The starting design is an antibody Fv against a DUF1830 domain-containing protein from Chroococcaceae. Every structure and every binding outcome here comes from computation, with nothing measured.

Target: MDFPDDFQPRQIVYLENNNQRLYAEVIQVVDSRQMCWVRPLILVTFPSDPSVTFEQLPSVTDLRSTADLFWHSTLFRPALDTEVIPFLVGQTATEPSVETNPIDIAQLNQFVRRVWQAYQDAQRVKFES

Starting design: VH: EVQLVESGGGLVQPGGSLRLSCAASGFTFDDYNMNWVRQAPGKGLEWVSYINIVGDEIYYADSVKGRFTISRDNAKNSLYLQMNSLRAEDTAVYYCARLEYGEPFSVYFDHWGQGTLVTVSS VL: DIQLTQSPSSLSASVGDRVTITCQASQDISTSLNWYQQKPGKAPKLLIYDADKLQTGVPSRFSGSGSGTDFTFTISSLQPEDIATYYCQQSYDRNRLTFGGGTKVEIK

The predicted pose of the binder on its target:
Amino acid sequence: MDFPDDFQPRQIVYLENNNQRLYAEVIQVVDSRQMCWVRPLILVTFPSDPSVTFEQLPSVTDLRSTADLFWHSTLFRPALDTEVIPFLVGQTATEPSVETNPIDIAQLNQFVRRVWQAYQDAQRVKFES
Amino acid sequence: EVQLVESGGGLVQPGGSLRLSCAASGFTFDDYNMNWVRQAPGKGLEWVSYINIVGDEIYYADSVKGRFTISRDNAKNSLYLQMNSLRAEDTAVYYCARLEYGEPFSVYFDHWGQGTLVTVSS
Amino acid sequence: DIQLTQSPSSLSASVGDRVTITCQASQDISTSLNWYQQKPGKAPKLLIYDADKLQTGVPSRFSGSGSGTDFTFTISSLQPEDIATYYCQQSYDRNRLTFGGGTKVEIK
């Protein structure tokens, strides 16, 4: 049984798959469905090869203009604002795009489906053990 | 049972204005994105507008942008469409539609009202 | 915008026939495609979501398949109550949903 983690509006949360994190802001929690509405902020891709870390910085994609995501609360982890601020300052756009970019939509959709696949794979291993 | 009931349709002259309402019941209204979809007589379905759960994310079809305004009042379980500068091509049945999410990551209209007819004619 | 092209625009078939409708997207939309039924004088009703998932309460003679750009909707054995217009709808771009042009199904 998982410990209850009561997210609240304006809290920063993330989804994680391999070396990527999608940071998002909680818009609303729907406790009756175990779901929450979140607004994507950024997708961060960390370097996967530690042998070259000194010259590779995390890449950041600004997803603030895509679309809100309604999904299972248990898939999200809490994040601190300080985890997100460095990625939004300096090397990323400080102004969210008003117009949605088709490439950004594709990146969001692909990432969310990968998170789902990894979640299902983890559930299958749990039942087999 | 989920119910969506549109009202406010009628006959209006070109250039006129009309306000549609959609009364929702049988579900927690402010947990759902809401949409307007229209259908001209004898024609197919055309998405018109979308509003998120809190009303701060709104999109319009290019054909109505600048003339139509979607809004919601979560305290009254109501969705609205203010239609200004109406044209003959806006003649249609207007449906209120609830947007639902399914697994793994899908979006669809799971409930529709019965529609309200707007006729724009001199 | 993501364009959806349905084929055919209309068809006529006998009770018991297998009916197939196609929907082609102007770009890869993964499995983000839904199918709706609209009977004359009625509001649309969701039948299939996410390309191949049957909505609760929908008869099993209805099915969907496909991914990417090419999608198929099938009625395995046409019944008299299936007289309707069928629409595909993409939800890949949740900010600009689009519908196909519709396929009118009639009984011969």
């Amino acid at each position: 049984m998982d410990f209850p983690d009561d997210f609240q509006p304006r809290q920063i949360v993330y989804l994680e798959n391999n070396n990527q994190r999608l940071y998002a802001e909680v818009i609303q929690v729907v406790d009756s469905r175990q779901m929450c509405w979140v607004r994507p902020l950024i997708l961060v891709t960390f370097p996967s090869d530690p042998s070259v870390t000194f010259e590779q910085l995390p890449s950041v994609t600004d997803l603030r203009s895509t679309a809100d995501l309604f999904w299972h609360s248990t898939l999200f982890r809490p994040a601190l604002d300080t985890e997100v601020i460095p990625f939004l300052v300096g090397q990323t756009a400080t102004e969210p795009s008003v117009e949605t970019n088709p490439i950004d939509i594709a990146q969001l959709n692909q990432f969310v489906r990968r998170v789902w696949q990894a979640y299902q794979d983890a559930q299958r291993v749990k039942f087999e053990s | 049972e989920v119910q969506l009931v549109e009202s406010g349709g009628g006959l209006v002259q070109p250039g006129g204005s009309l306000r549609l309402s959609c009364a929702a019941s049988g579900f927690t209204f402010d947990d759902y994105n809401m949409n307007w979809v229209r259908q001209a007589p004898g024609k197919g379905l055309e998405w018109v507008s979308y509003i998120n759960i809190v009303g701060d994310e709104i999109y319009y079809a290019d054909s109505v942008k600048g003339r139509f305004t979607i809004s919601r009042d979560n305290a009254k379980n109501s969705l609205y469409l203010q239609m200004n500068s109406l044209r003959a091509e806006d003649t249609a049945v207007y449906y209120c539609a609830r947007l639902e999410y399914g697994e793994p990551f899908s979006v669809y209209f799971d409930h529709w009202g019965q529609g309200t007819l707007v006729t724009v004619s001199s | 915008d993501i364009q959806l092209t349905q084929s055919p625009s209309s068809l006529s078939a006998s009770v018991g026939d297998r009916v197939t409708i196609t929907c082609q997207a102007s770009q890869d939309i993964s499995t983000s495609l839904n199918w709706y039924q609209q009977k004359p004088g009625k509001a649309p009703k969701l039948l299939i979501y996410d390309a191949d998932k049957l909505q609760t309460g929908v008869p099993s003679r209805f099915s969907g398949s496909g991914s990417g750009t090419d999608f198929t909707f099938t009625i395995s054995s046409l019944q008299p109550e299936d007289i309707a217009t069928y629409y595909c709808q993409q939800s890949y771009d949740r900010n600009r949903l689009t519908f196909g042009g519709g396929t009118k199904v009639e009984i011969k």

Binder residues are marked HC (heavy chain) or LC (light chain) and numbered sequentially along each chain; unmarked residues belong to the target. The first two HC loops lie across the target's strands around Gln28, Trp37 and Arg39. The third reaches Trp71, His72 and the helix bearing Asn109, Arg113 and Trp116, which the LC also meets. Each trial is compared with the baseline, the best design so far.

## Trial 1: HC Asp31Gly and HC Pro104Arg

This pair brings a large predicted loss. In the baseline, HC Asp31 hydrogen-bonds to Gln28 and rests against Val30, while HC Pro104 lies against Trp116. The variant cannot be placed reliably on the target, so its contacts are unknown, as is each substitution's share of the loss.

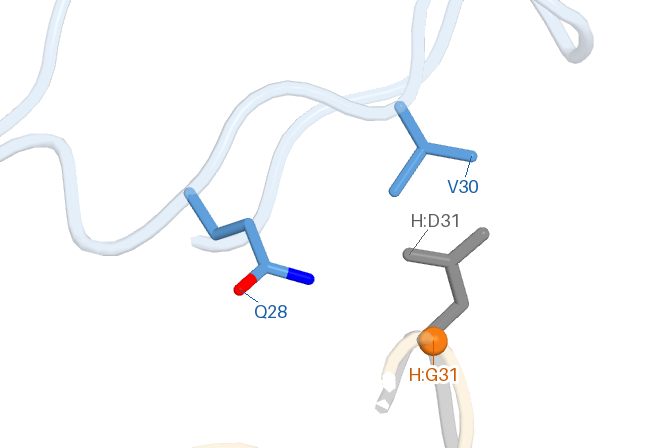
HC Asp31Gly near Gln28 and Val30, overlaid on the baseline pose, with the old side chain gray, the new orange and the target blue. Throughout, dashed lines are the polar contacts of just the one model drawn; only those that persist from model to model count as bonds in the text.

## Trial 2: HC Val54Trp and LC Thr31Trp

Predicted binding is weaker. HC residue 54 moves from Ile27 to Gln28, and LC Trp31 leans on Arg113 where threonine made a hydrogen bond. The pose shifts and HC Asp56 loses its salt bridge to Arg39, suggesting that the added bulk is hard to accommodate.

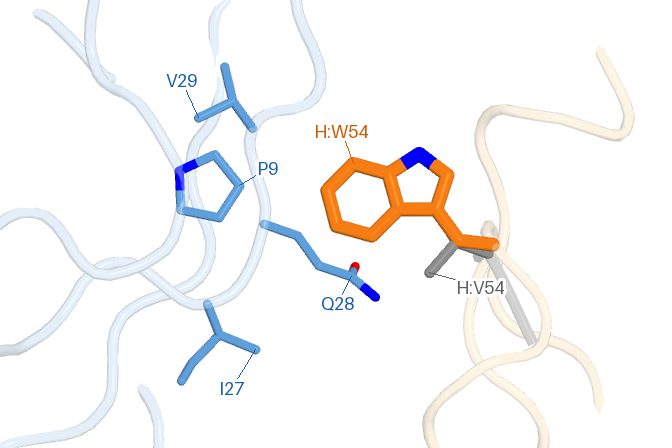
HC Val54Trp near Ile27 and Gln28, with the old binder overlaid on the new pose.

## Trial 3: LC Tyr92Trp

The substitution gives a predicted gain and joins the baseline. Like tyrosine, tryptophan packs against Ala106 and Asn109 and keeps a backbone hydrogen bond to Asn109. The unchanged contacts leave the gain unexplained, though the larger ring may cover the helix better.

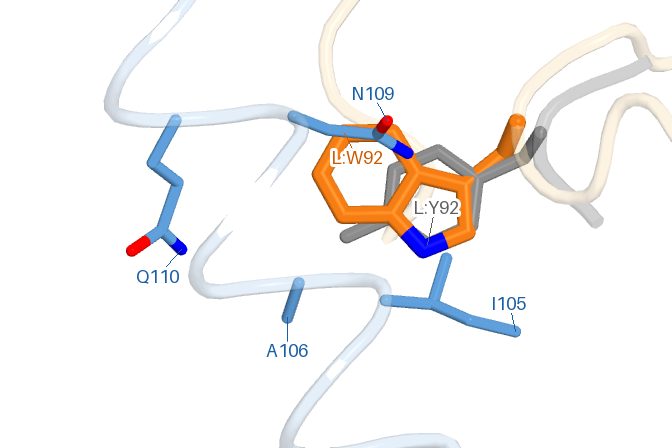
LC Tyr92Trp beside Ile105, Ala106, Asn109 and Gln110.

## Trial 4: HC Pro104Thr and LC Asp93Tyr

Together these are expected to reduce affinity sharply. LC residue 93, which only brushed Ile105, now reaches Ser65 and hydrogen-bonds to Thr100. But HC Thr104 gives up proline's contact with Trp116, and the shifted pose breaks HC hydrogen bonds to Gln28 and Arg33, which may outweigh the new contacts.

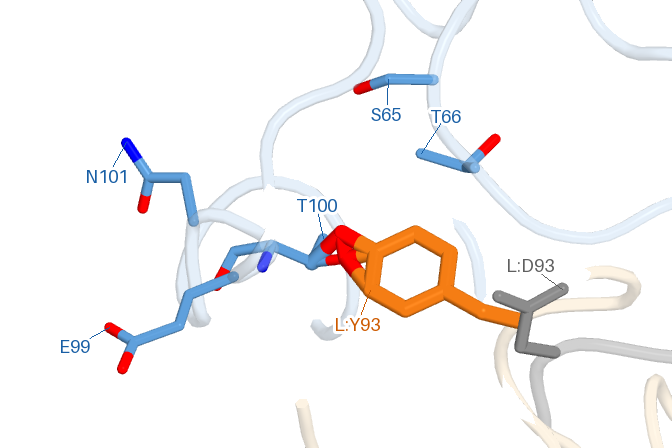
LC Asp93Tyr near Ser65 and Thr100, with the old binder overlaid on the new pose.

## Trial 5: LC Ser30Ile

Predicted binding is much weaker. Serine and isoleucine both merely graze Arg113. Elsewhere, HC Glu103 stops packing against His72 and LC Arg94 loses its hydrogen bond to Asn109, but nothing at the substituted position explains so large a drop.

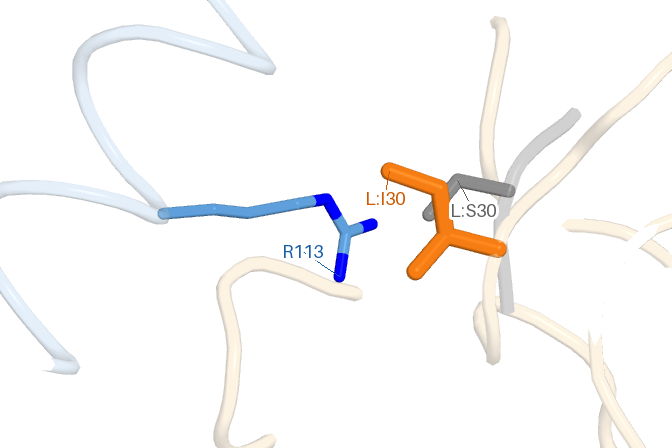
LC Ser30Ile beside Arg113.

## Trial 6: LC Thr31Tyr

The result is a predicted loss. Threonine hydrogen-bonds to Arg113, whereas tyrosine hardly reaches it. Both carry a hydroxyl, but tyrosine's sits at the end of a long, rigid side chain, probably out of position for the bond.

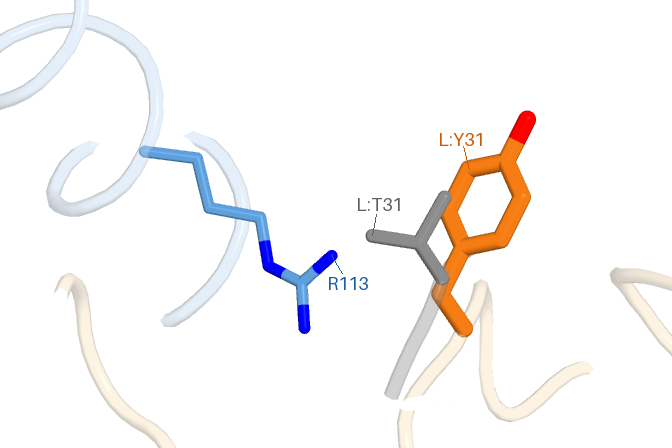
LC Thr31Tyr beside Arg113.

## Trial 7: LC Asp93Glu

This substitution is expected to reduce affinity. The charge is unchanged, but aspartate's light touch on Ile105 gives way to no lasting contact. Nearby, LC Asn95 loses its hydrogen bond to the Thr66 backbone, so the longer side chain may unsettle the loop.

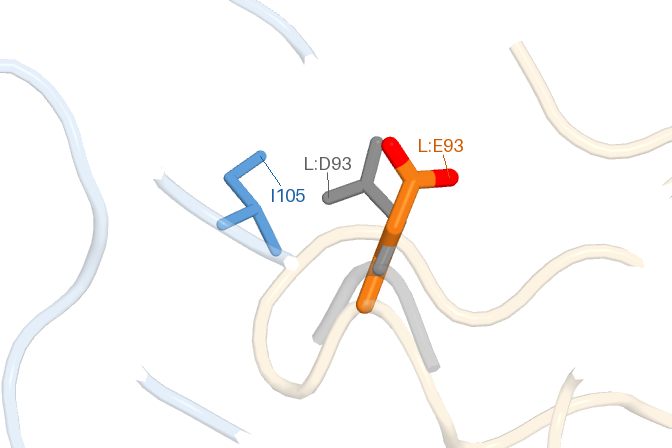
LC Asp93Glu near Ile105.

## Trial 8: HC Val54Ile and HC Glu100Gln

With both in place, predicted binding is weaker. HC Ile54 sits more firmly on Ile27, but neutral HC Gln100 turns a salt bridge with Arg33 into a hydrogen bond. LC Asp50 also loses its salt bridge to Arg113. Poorer charge pairing plausibly costs more than the packing adds.

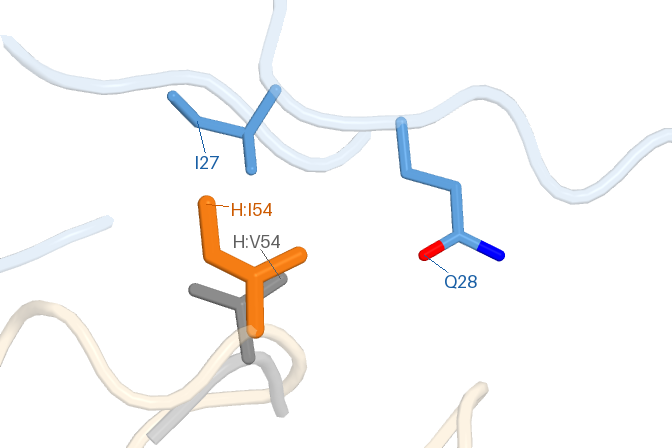
HC Val54Ile beside Ile27 and Gln28.

## Trial 9: HC Asp56Phe and HC Pro104Gln

A large predicted loss follows. HC Phe56 forfeits the Arg39 salt bridge and finds no steady partner. HC Gln104 stays against Trp116 and adds a hydrogen bond to Arg113, yet HC hydrogen bonds to Gln28 and Arg33 disappear. Either substitution could be responsible.

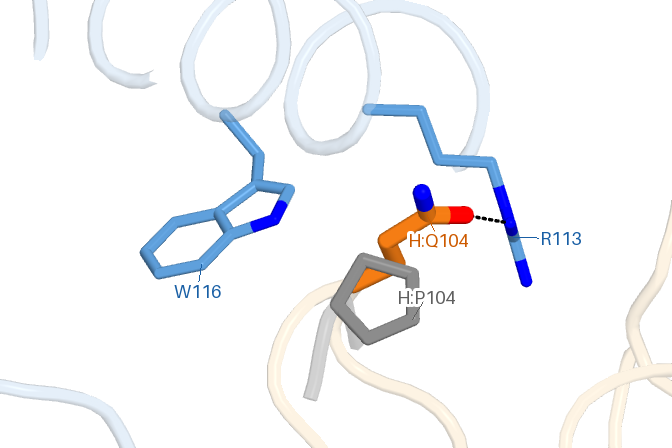
HC Pro104Gln beside Arg113 and Trp116.

## Trial 10: HC Asp31Glu and HC Glu103Ile

The pair is expected to reduce affinity. HC Glu31 trades hydrogen bonds with Gln28 and Trp37 for ones with Ser32 and Arg33. HC Ile103 lies against Met35, Trp71 and His72, without glutamate's hydrogen bond to His72 or contact with Trp116. The binder adopts a different pose, apparently a less favorable one.

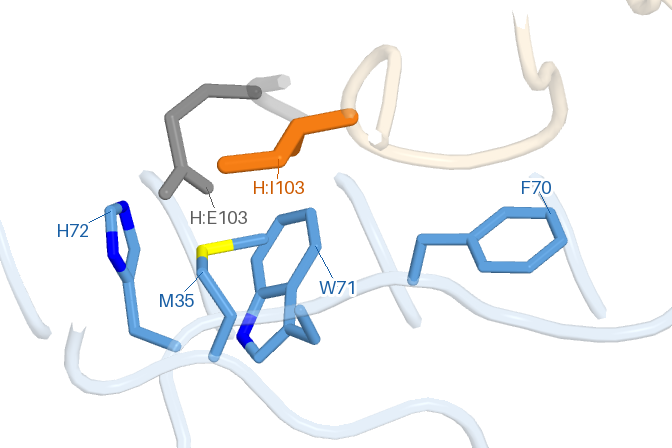
HC Glu103Ile near Met35, Trp71 and His72, with the old binder overlaid on the new pose.

## Trial 11: HC Pro104Arg

On its own, this substitution makes predicted binding far weaker. Proline rested on Trp116; with arginine, no reliable pose emerges. Threonine and glutamine here also accompanied large predicted losses, suggesting that proline's rigid ring shapes the loop for this surface. Arginine may also be repelled by Arg113.

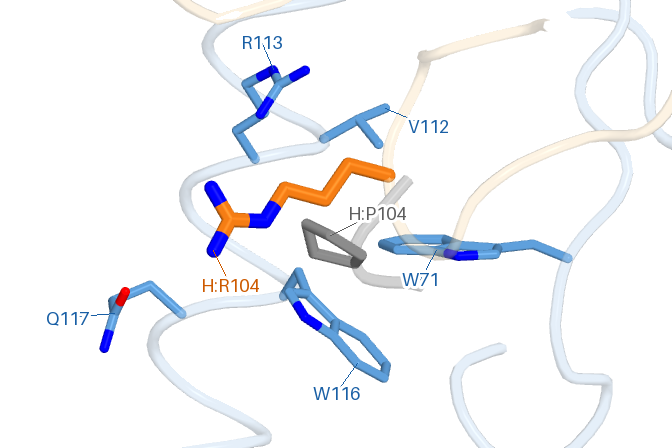
HC Pro104Arg near Trp71, Arg113 and Trp116, overlaid on the baseline pose.

## Trial 12: HC Ile53Trp and HC Glu103Asp

Predicted binding is essentially unchanged, so the baseline stays. HC Trp53 keeps Gln28 and Trp37, adds Ile27 and hydrogen-bonds to Asp68. The shorter HC Asp103 retains the His72 hydrogen bond and Trp116 contact. Losses elsewhere, including HC Asp30's backbone bond to Gln28, may cancel any benefit.

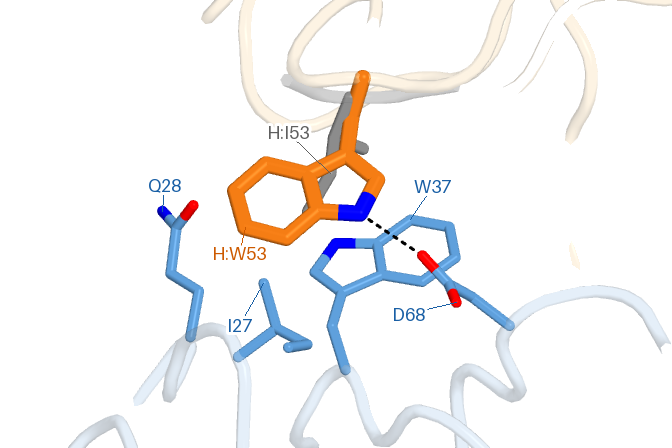
HC Ile53Trp among Ile27, Gln28, Trp37 and Asp68.

## Trial 13: LC Thr31Pro

Proline here gives a predicted loss. It cannot make threonine's hydrogen bond to Arg113, and the LC Asp50 salt bridge to that arginine goes too. Tryptophan and tyrosine also missed the hydrogen bond, so a small polar side chain seems to suit this position.

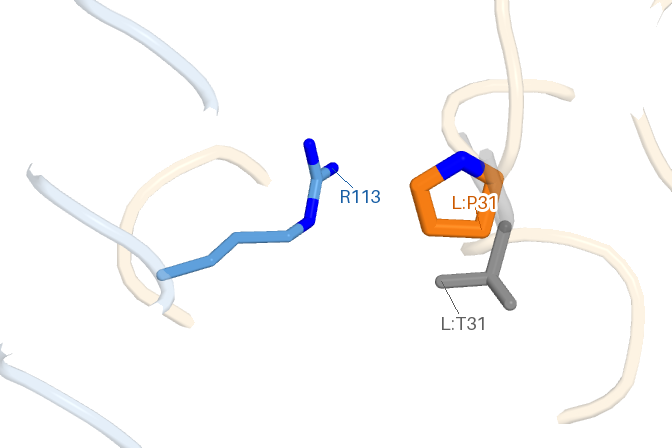
LC Thr31Pro beside Arg113.

## Trial 14: HC Glu57Asn and LC Ser32Asp

These are expected to enhance affinity, and both are carried forward. HC Asn57 gives up a salt bridge to Arg39 but removes a negative charge close to Asp68, which now hydrogen-bonds to HC Asn52. LC Asp32 turns serine's hydrogen bond with Arg113 into a salt bridge, although LC Thr31 and LC Asp50 lose their bonds to it. Better charge matching at either site could explain the gain.

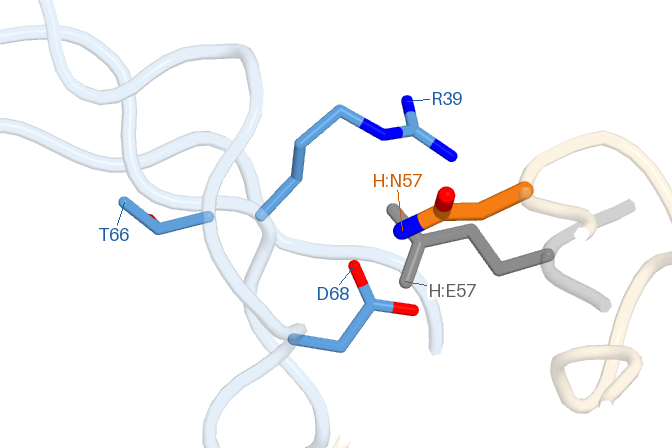
HC Glu57Asn near Arg39, Thr66 and Asp68.

## Trial 15: HC Glu103Pro and LC Arg94Tyr

Predicted binding comes out weaker. LC Tyr94 packs against Ala67 and Leu108 and hydrogen-bonds to the Ala67 backbone, where arginine made only glancing contact. HC Pro103 lies on Trp116 but loses glutamate's hold on His72. That loss or a stiffer loop may be the cost, though the pair cannot be separated.

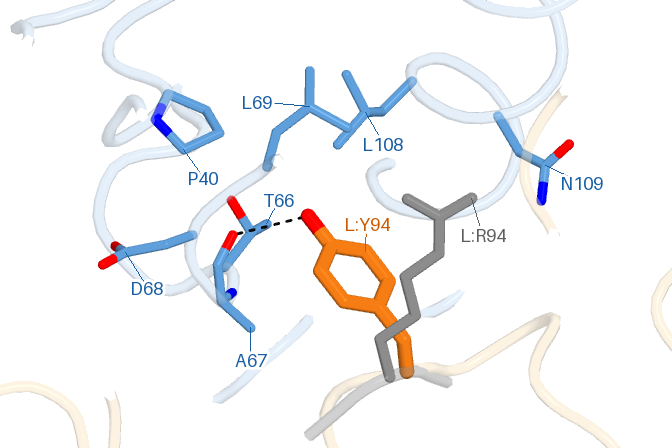
LC Arg94Tyr near Ala67, Leu108 and Asn109.

## Trial 16: HC Phe105Ile and LC Ser30Ile

The combination yields a predicted gain and becomes the baseline. HC Ile105 keeps Val112 and Arg113 while exchanging Trp71 and Trp116 for Leu69 and Asn109. HC Tyr101 now hydrogen-bonds to Trp71 and His72 as HC Glu103 releases His72, so the smaller side chain may let the loop resettle. LC Ile30 now packs against Arg113. Alone on an earlier baseline it gave a large predicted loss, so its effect may depend on its neighbors, or HC Ile105 may compensate for it.

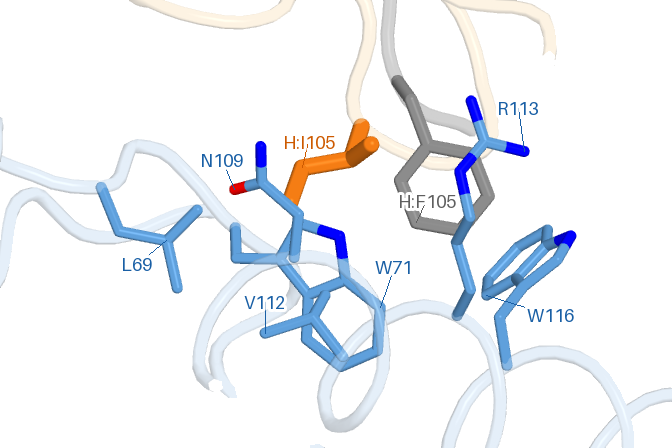
HC Phe105Ile among Leu69, Trp71, Asn109, Val112, Arg113 and Trp116.

## The resulting design

The best design carries HC Glu57Asn, HC Phe105Ile, LC Ser30Ile, LC Ser32Asp and LC Tyr92Trp. Its interface is modelled with confidence, and its predicted binding is much stronger than the starting design's.

Final design: VH: EVQLVESGGGLVQPGGSLRLSCAASGFTFDDYNMNWVRQAPGKGLEWVSYINIVGDNIYYADSVKGRFTISRDNAKNSLYLQMNSLRAEDTAVYYCARLEYGEPISVYFDHWGQGTLVTVSS VL: DIQLTQSPSSLSASVGDRVTITCQASQDIITDLNWYQQKPGKAPKLLIYDADKLQTGVPSRFSGSGSGTDFTFTISSLQPEDIATYYCQQSWDRNRLTFGGGTKVEIK

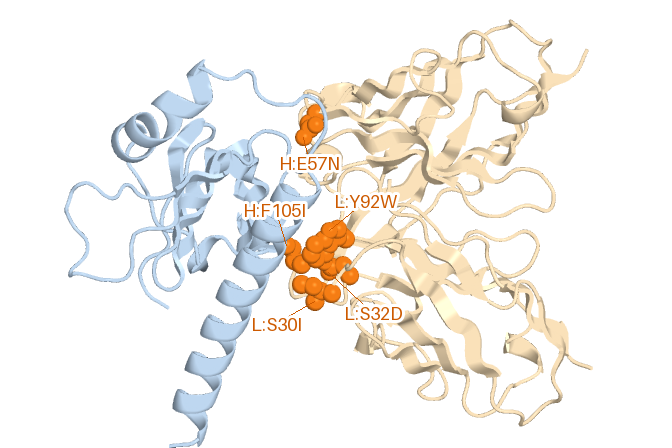
The final complex, with the target pale blue, the binder pale orange and the changed side chains as orange spheres.

## What this target wants

The predictions favor acidic partners for the target's arginines: HC Glu100 for Arg33, HC Asp56 for Arg39, and LC Asp32 and LC Asp50 for Arg113. The small, polar LC Thr31 also bonds to Arg113 in the final model. Near Asp68, neutral asparagines at HC 52 and 57 appear to fit.

On the strands, the favored arrangement has HC Asp31 bonding to Gln28, HC Ile53 and HC Val54 covering Ile27, and HC Tyr101 engaging Trp71 and His72. Along the helix, it has rigid HC Pro104 against Trp116, hydrophobic HC Ile105 between Leu69 and Val112, and a large aromatic, LC Trp92, over Ala106 and Asn109.

The predictions argue against replacing HC Pro104, especially with arginine, putting aromatics or proline at LC 31, or lengthening LC Asp93. They also caution against new contacts that shift the pose at the expense of the bonds to Gln28, Arg33 and Arg39.